Engineer: The target is a PKD domain-containing protein: MIGASKTQSVNSGLVTPIYTVSISPGFIEVFSDNGSSTSPFANSSVNNGVGPYEYLWTITGSDISIVTSTDSRTRFSASGFNSIYSEVATLTVTDKGNGDAQTSKNITVSFDFESGA

The starting binder is a nanobody, numbered sequentially along its chain: QVQLQESGGGSVQAGGSLTLSCAASGYTFSSYYMGWFRQAPGKENEGVAAIRRDGSFTTYADSVKGRFTISRDNAKDTVYLRMNSLKPEDTAIYYCASFERGGSFGDNIAYWGQGTQVTVSS

Computed backbone of the complex, before any changes:
């Protein structure tokens, strides 16, 4: 619930919180020997939302997989041989306590596979 | 014995440009992935850009994409960060770093630089 003393941005006379979503880290790049690899977590953070939230991760390509696509954070996985994959993942957050308002954020995810020596 | 020394920092007005350099010595520079990190006062360290050992692939944080360019010259053992269209929020200490394989950007840091201050005034 928004407190009575809170001051908000106004457009057309509306006074509502502006919620934002961020992803940490700013990008994911995995340096791997040939074969299979899994990334660190991409973590979400929500500011000025009401909650509860629903999460959905999607990705632009087919070479990188999303491990936990409906969690607030996910790892990515890929397999390769002397190949570089670079794809854009999108997190969409739905604020169930704020009329199912949605905000999306992108993160670049890359896997660089090469022989180790 | 390994040294990573940043240079090229300074103060500029918003919209300005700077190019950072990081000179490496004491190891085989061309065998390492390189990257730039930055830390603003009171903030966590964040990855800015990364570049493959042979320079053939680069990755950027969304906040700098289209404005910053990482490059390297393996003959000079140097990595660069060209920063255009600078904003006050780019104000930070910038560090170069060398990475070992078998991890991800920010993991398996083999060597860190000393840091160079960038200040962007509005």
């Amino acid at each position: 619930m928004i407190g009575a003393s809170k001051t908000q941005s106004v457009n057309s006379g509306l006074v509502t919180p502006i919620y934002t979503v961020s992803i940490s880290p700013g990008f994911i790049e995995v340096f791997s020997d040939n074969g299979s690899s899994t990334s660190p977590f991409a973590n979400s953070s929500v500011n000025n939302g009401v909650g509860p939230y629903e999460y959905l991760w999607t990705i632009t390509g087919s070479d990188i997989s999303i491990v936990t696509s409906t969690d607030s954070r996910t790892r990515f996985s890929a397999s390769g041989f002397n190949s570089i994959y670079s794809e854009v993942a999108t997190l969409t957050v739905t604020d169930k306590g704020n009329g199912d308002a949605q905000t999306s954020k992108n993160i670049t995810v890359s896997f660089d596979f090469e022989s180790g020596a | 014995q390994v040294q990573l020394q940043e240079s090229g920092g300074g103060s500029v007005q918003a919209g300005g440009s700077l190019t950072l350099s990081c000179a490496a010595s004491g190891y085989t520079f061309s065998s390492y992935y390189m990257g730039w990190f930055r830390q603003a006062p009171g903030k966590e360290n964040e990855g800015v850009a990364a570049i493959r050992r042979d320079g053939s692939f680069t990755t950027y944080a969304d906040s700098v994409k289209g404005r910053f360019t990482i490059s390297r010259d393996n003959a000079k053992d140097t990595v660069y960060l060209r920063m255009n269209s600078l904003k006050p929020e780019d104000t930070a200490i910038y560090y170069c770093a060398s990475f070992e394989r078998g991890g991800s950007f920010g993991d398996n840091i083999a060597y860190w630089g000393q840091g160079t201050q960038v200040t962007v005034s509005s």

How does it sit?

Analyst: All structures and binding outcomes here are computed, not measured. The binder's CDR3 runs along the target strand carrying E29 and F31, pairing backbone to backbone. CDR1 and CDR2 face the target's acidic D112 and E114, and CDR2 also covers target F27 and I84.

Engineer: The first round is R101K. This CDR3 arginine forms a salt bridge with target D33 and touches E114, bonding to its backbone. Keep, cut, or indifferent?

Analyst: Keep; predicted binding improves, so this becomes the parent sequence. Lysine retains those interactions, meets target F31 and S32, and hydrogen-bonds to the S115 backbone. Its smaller charged tip probably fits better.

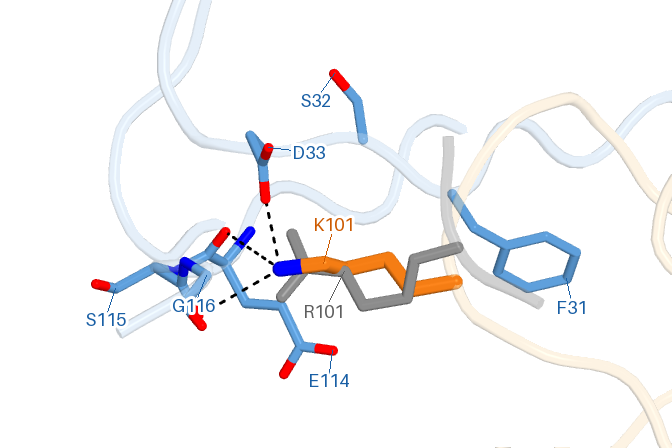
R101K near target D33, E114 and S115, with the old side chain gray, the new one orange and target residues blue. Here and below, any dashes link polar atoms that lie close in one sampled model; the text follows the consensus of the predictions, so the two can differ.

Engineer: Next is A50T/G103K/S104Y. A50 in CDR2 touches target F27. In CDR3, G103 pairs with the target's F31 backbone and S104 meets V30 and P40. Upgrade or downgrade?

Analyst: A large predicted downgrade. All three keep their partners, so the contacts explain little. The added bulk may strain the fit.

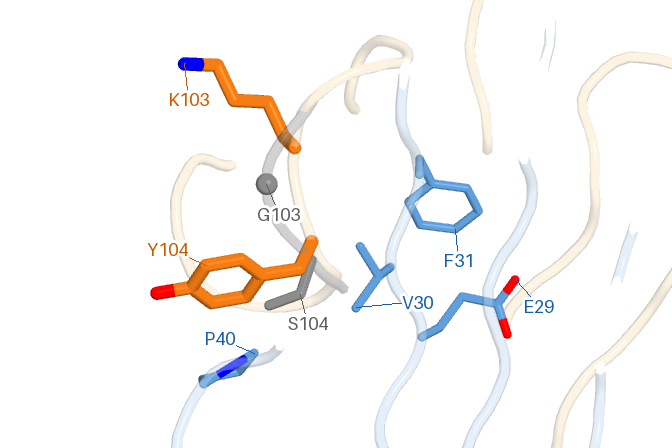
G103K and S104Y beside target V30, F31 and P40.

Engineer: Y33 in CDR1 rests against target F31 and hydrogen-bonds to D112 and E114. Does Y33F push affinity up or down?

Analyst: Down, in the prediction. Phenylalanine still reaches F31 but loses the hydrogen bonds. A wholly nonpolar ring seems ill suited beside those acids.

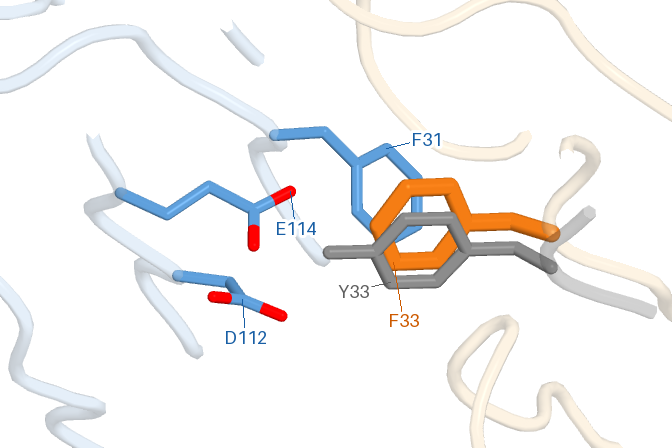
Y33F with target F31, D112 and E114.

Engineer: What affinity change is expected for T59L/G102Y/F105L? T59 in CDR2 touches target F27 and hydrogen-bonds to E29. In CDR3, G102 pairs with the target's F31 backbone, while F105 lies against F27 and pairs with E29.

Analyst: An expected decrease, and the pose shifts. L59 loses the hydrogen bond, Y102 reaches target S32, D33 and G116, and L105 moves to target T38 and R75. Disrupted strand pairing may be the cost, but no swap is isolated.

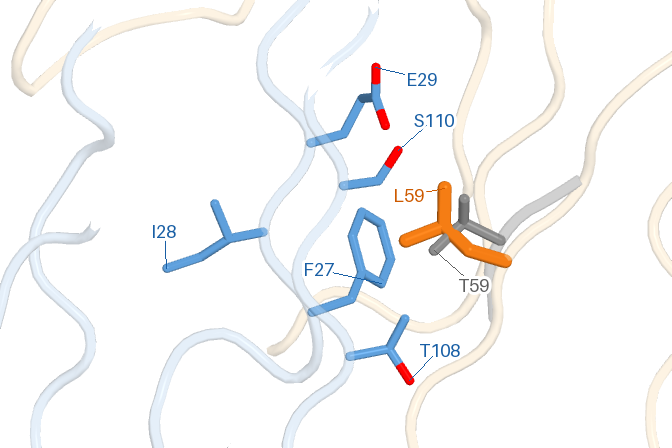
T59L among target F27, E29, T108 and S110.

Engineer: Is Y33S/F99V favourable? Both Y33 and CDR3's F99 lean on target F31, and Y33 also bonds to the acids.

Analyst: No, predicted to be strongly unfavourable, with no reliable pose. Shrinking both rings plausibly leaves F31 poorly covered.

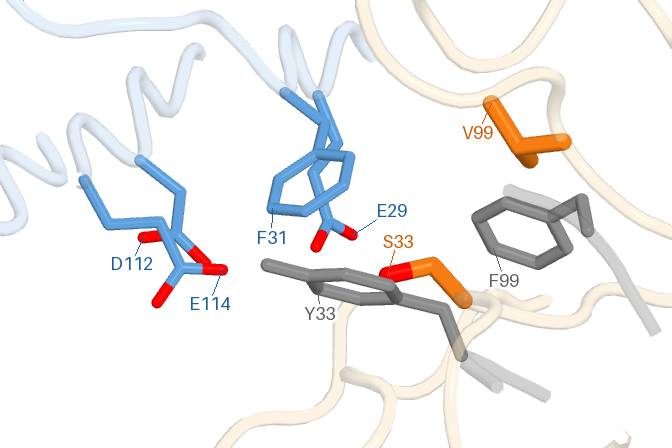
Y33S and F99V around target F31, D112 and E114.

Engineer: Give me a call on Y33V/G103F/S104G. It replaces that same tyrosine, the glycine paired with target F31, and the serine by target P40.

Analyst: Cut; predicted binding is far worse, and the placement is uncertain. Losing the tyrosine or crowding the glycine's position could each contribute.

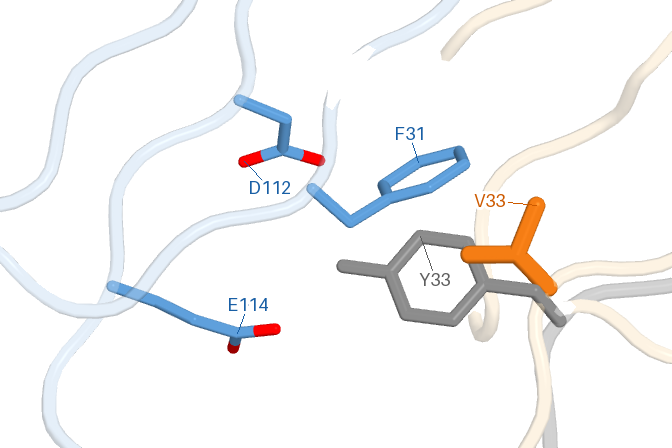
Y33V near target F31, D112 and E114.

Engineer: R53 in CDR2 has a salt bridge to target E114. Is R53Y an upgrade or a downgrade?

Analyst: A predicted upgrade, and the new parent sequence. Tyrosine hydrogen-bonds to E114 and lies against it, while binder R52 regains contact with target D112. A polar ring apparently serves better here than another positive charge.

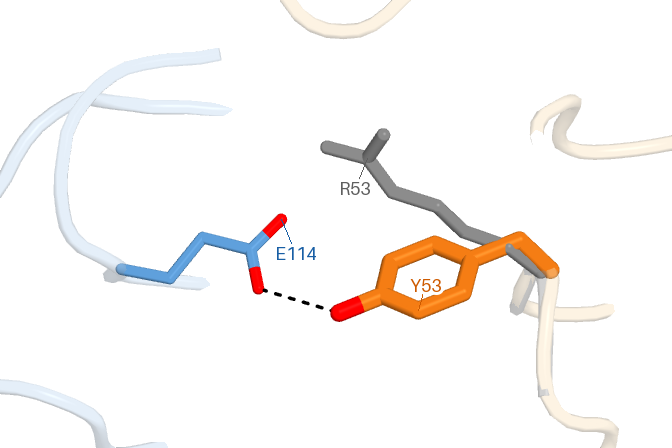
R53Y beside target E114.

Engineer: Now F99L/G102Y/S104T, all in CDR3. F99 touches target F31, G102 only grazes it, and S104 meets target P40. Up or down?

Analyst: Up, as modelled, and all three carry forward. L99 and T104 keep their partners. Y102 spreads over target F31, S32, D33 and G116, hydrogen-bonding to the E114 and G116 backbones. Filling that space probably helps, though this round cannot divide the credit.

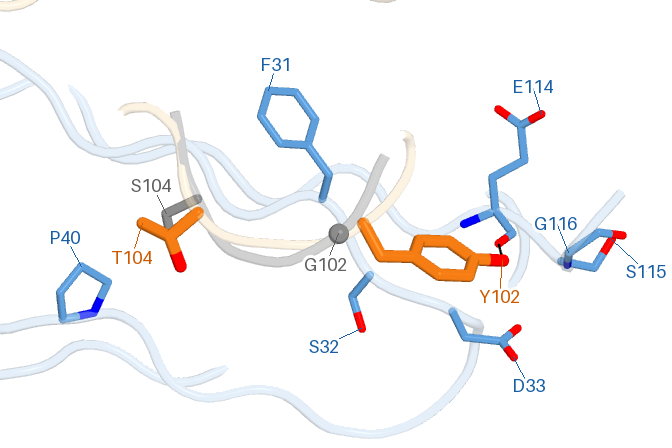
G102Y and S104T with target F31, D33, P40, E114 and G116.

Engineer: R52 in CDR2 lies against target I84 and forms salt bridges with D112 and E114. What is expected for R52V?

Analyst: A large decrease in predicted affinity, without a trustworthy pose. Valine is short and uncharged, so it presumably leaves those acids unpaired.

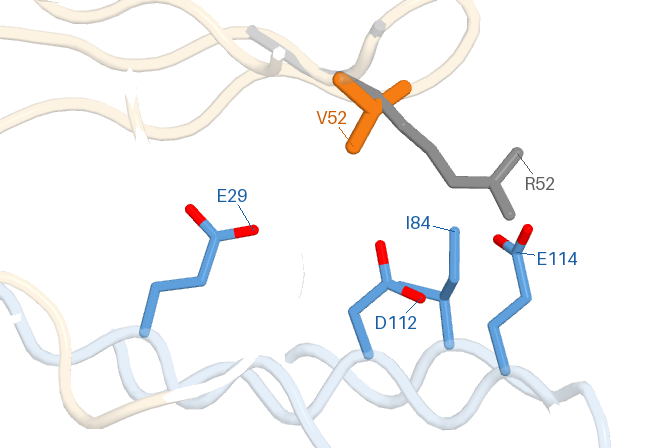
R52V laid onto the earlier design's pose, near target I84, D112 and E114.

Engineer: Is Y53K/Y102F/T104L favourable? Y53 bonds to target E114, Y102 to the target's E114 and G116 backbones, and T104 touches target P40.

Analyst: No, the prediction is far worse and settles on no clear pose. Both tyrosine hydroxyls disappear, a possible cause, but the swaps are confounded.

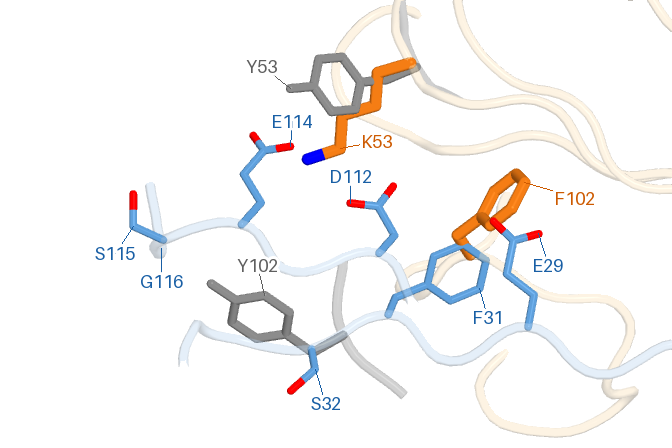
Y53K and Y102F laid onto the earlier design's pose, near target F31, E114 and G116.

Engineer: G103A/T104S changes the residues at the target's F31 backbone and P40. Keep or cut?

Analyst: Cut; modelled binding worsens sharply. Both contacts survive, but L99 leaves target F31 and Y102 loses its bond to the target's E114 backbone. Serine was already present at 104 in earlier parent sequences, so I suspect alanine's methyl distorts the loop.

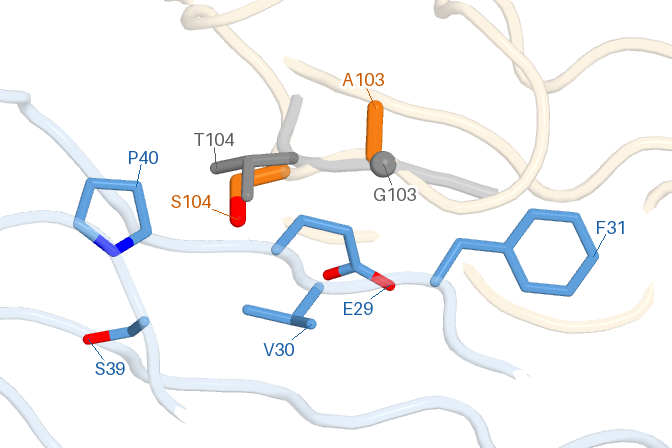
G103A and T104S beside target V30, F31 and P40.

Engineer: And G103H alone, at that backbone pairing with target F31? Upgrade or downgrade?

Analyst: A steep predicted downgrade, with no dependable pose. The loop probably needs glycine's small size or backbone freedom to lie against the strand.

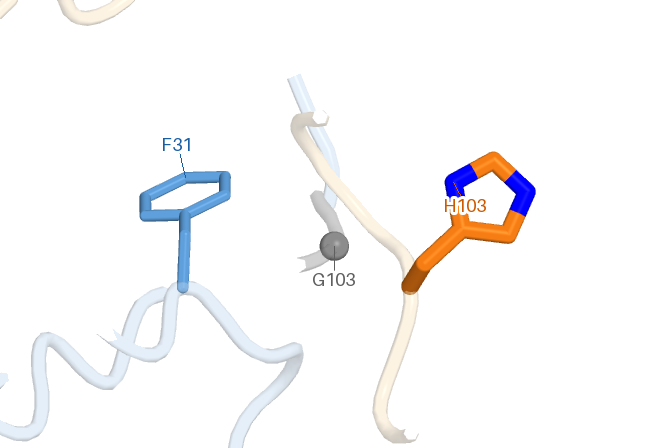
G103H next to target F31.

Engineer: F105 in CDR3 contacts target F27, E29 and F31 and pairs with the E29 backbone. Does F105W move affinity up or down?

Analyst: Far down, by prediction, and no convincing complex emerges. Tryptophan may be too large for a site that seems closely matched to phenylalanine.

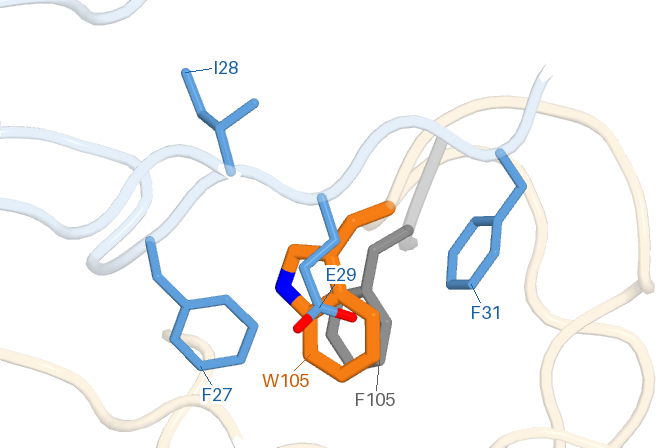
F105W among target F27, E29 and F31.

Engineer: The binder's N108, in CDR3, touches target F31. What change is expected from N108L?

Analyst: A predicted decrease. Leucine makes no lasting target contact, and L99 also slips off F31. Asparagine may help hold the loop's shape.

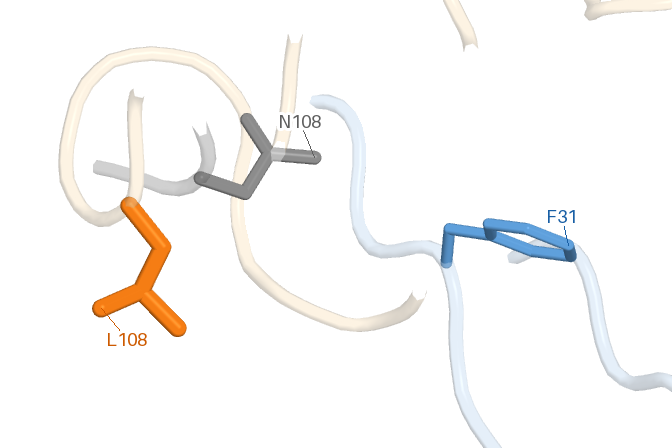
N108L near target F31.

Engineer: Is Y33H/Y53H favourable? Y33 now touches target F31 and D112, hydrogen-bonding to the latter, and Y53 bonds to target E114.

Analyst: Yes, predicted favourable, and both join the parent sequence. H33 keeps only F31, while H53 preserves the E114 interactions. Binder R52 regains close contact with target D112, and K101 with E114 and the S115 backbone. Compact polar rings may let those neighbours settle, but neither swap has individual credit.

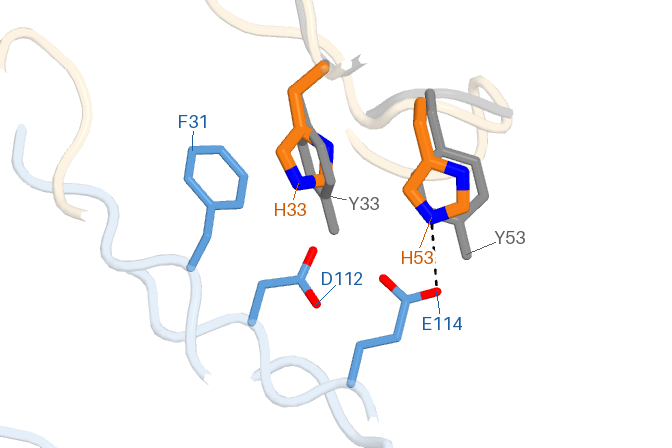
Y33H and Y53H with target F31, D112 and E114.

Engineer: Give me a call on R52N. The arginine still touches target I84 and bridges D112 and E114.

Analyst: Cut; computed binding falls sharply and the pose moves. Asparagine holds no stable contact, H53 loses target E114, and T59 loses its bond to target E29. Polarity alone seems unable to replace arginine's reach and charge.

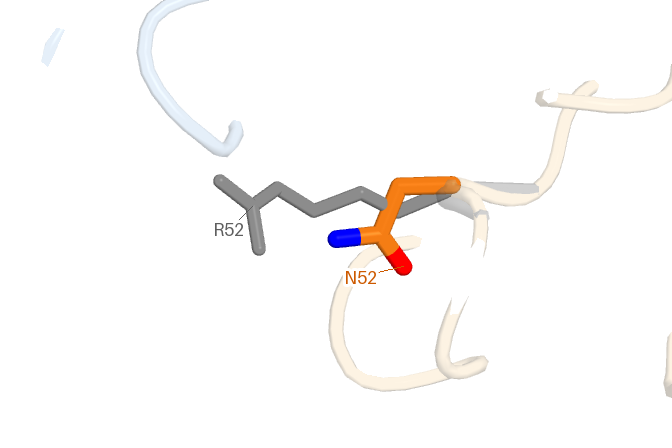
R52N with the old binder laid onto the new pose and no target residue close enough to draw.

Engineer: F57 in CDR2 covers target I84, S86 and S110. Y102 covers target F31, S32 and D33 and bonds to nearby backbone. Is F57P/Y102S an upgrade or a downgrade?

Analyst: A major predicted downgrade. P57 retains only I84, S102 just brushes target F31 and A117, and K101 loses target E114 and S115. Removing both rings probably strips away too much contact surface.

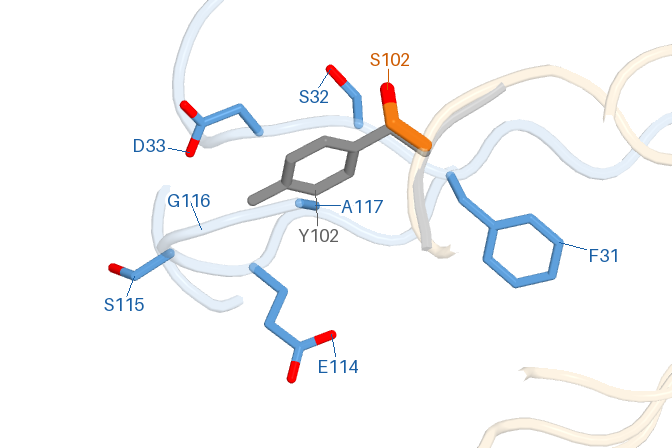
Y102S near target F31, D33, E114 and G116.

Engineer: Y102F alone keeps the ring but drops the hydroxyl, where tyrosine bonds to the target's E114 and G116 backbones. Up or down?

Analyst: Steeply down in the prediction, with no reliable placement. That suggests the hydroxyl anchors the ring to the target's backbone.

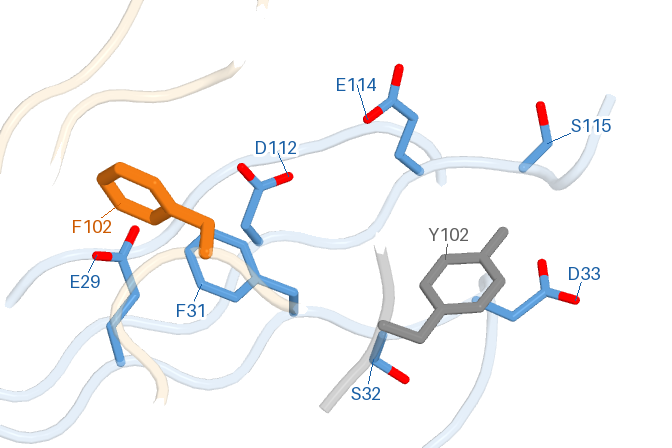
Y102F laid onto the earlier design's pose, near target F31, D33 and E114.

Engineer: T104 touches target P40. What affinity change is expected for T104D?

Analyst: None to speak of in the prediction, so threonine stays. Aspartate also touches P40, suggesting some tolerance for small polar residues.

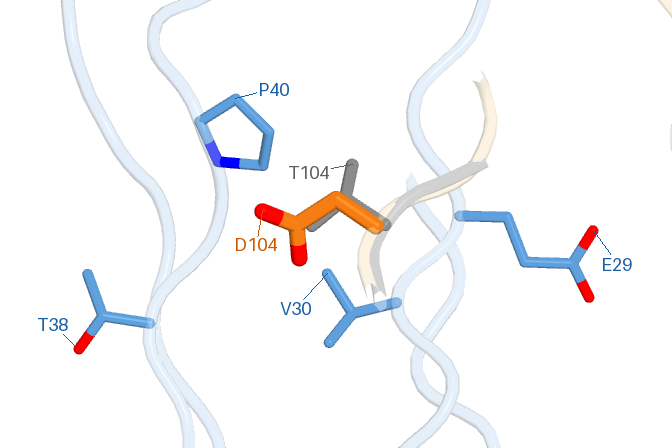
T104D beside target V30, T38 and P40.

Engineer: Which design is best overall?

Analyst: Y33H/R53H/F99L/R101K/G102Y/S104T, which has a confidently modelled interface and is predicted to bind far better than the start: QVQLQESGGGSVQAGGSLTLSCAASGYTFSSYHMGWFRQAPGKENEGVAAIRHDGSFTTYADSVKGRFTISRDNAKDTVYLRMNSLKPEDTAIYYCASLEKYGTFGDNIAYWGQGTQVTVSS

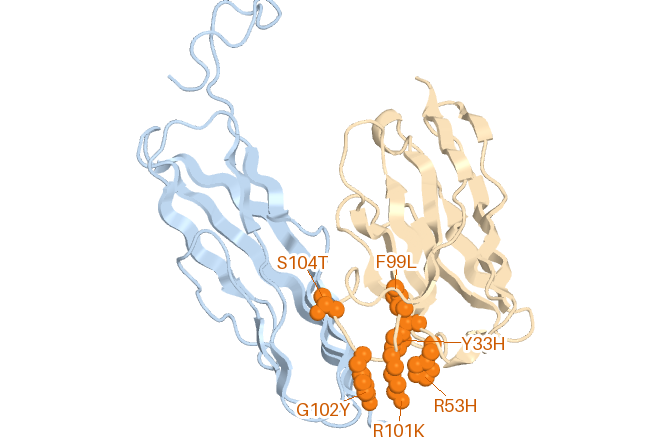
The final complex, with the target pale blue, the binder pale orange and side chains that differ from the start as orange spheres.

Engineer: What does this target want from a binder?

Analyst: The predictions favour a CDR3 fitted closely to the target's E29 to F31 strand, with glycine at binder position 103, phenylalanine at 105 and asparagine at 108. They favour arginine at 52 for target D112 and E114, polar rings at 33 and 53, lysine at 101, and tyrosine at 102 to bond with the target's backbone. Binder F57 and T59 extend the interface, though neither is changed alone, and 104 accepts small polar residues.

They disfavour shortening and neutralising R52, giving 103 a side chain, enlarging F105, or putting phenylalanine at 33 or 102.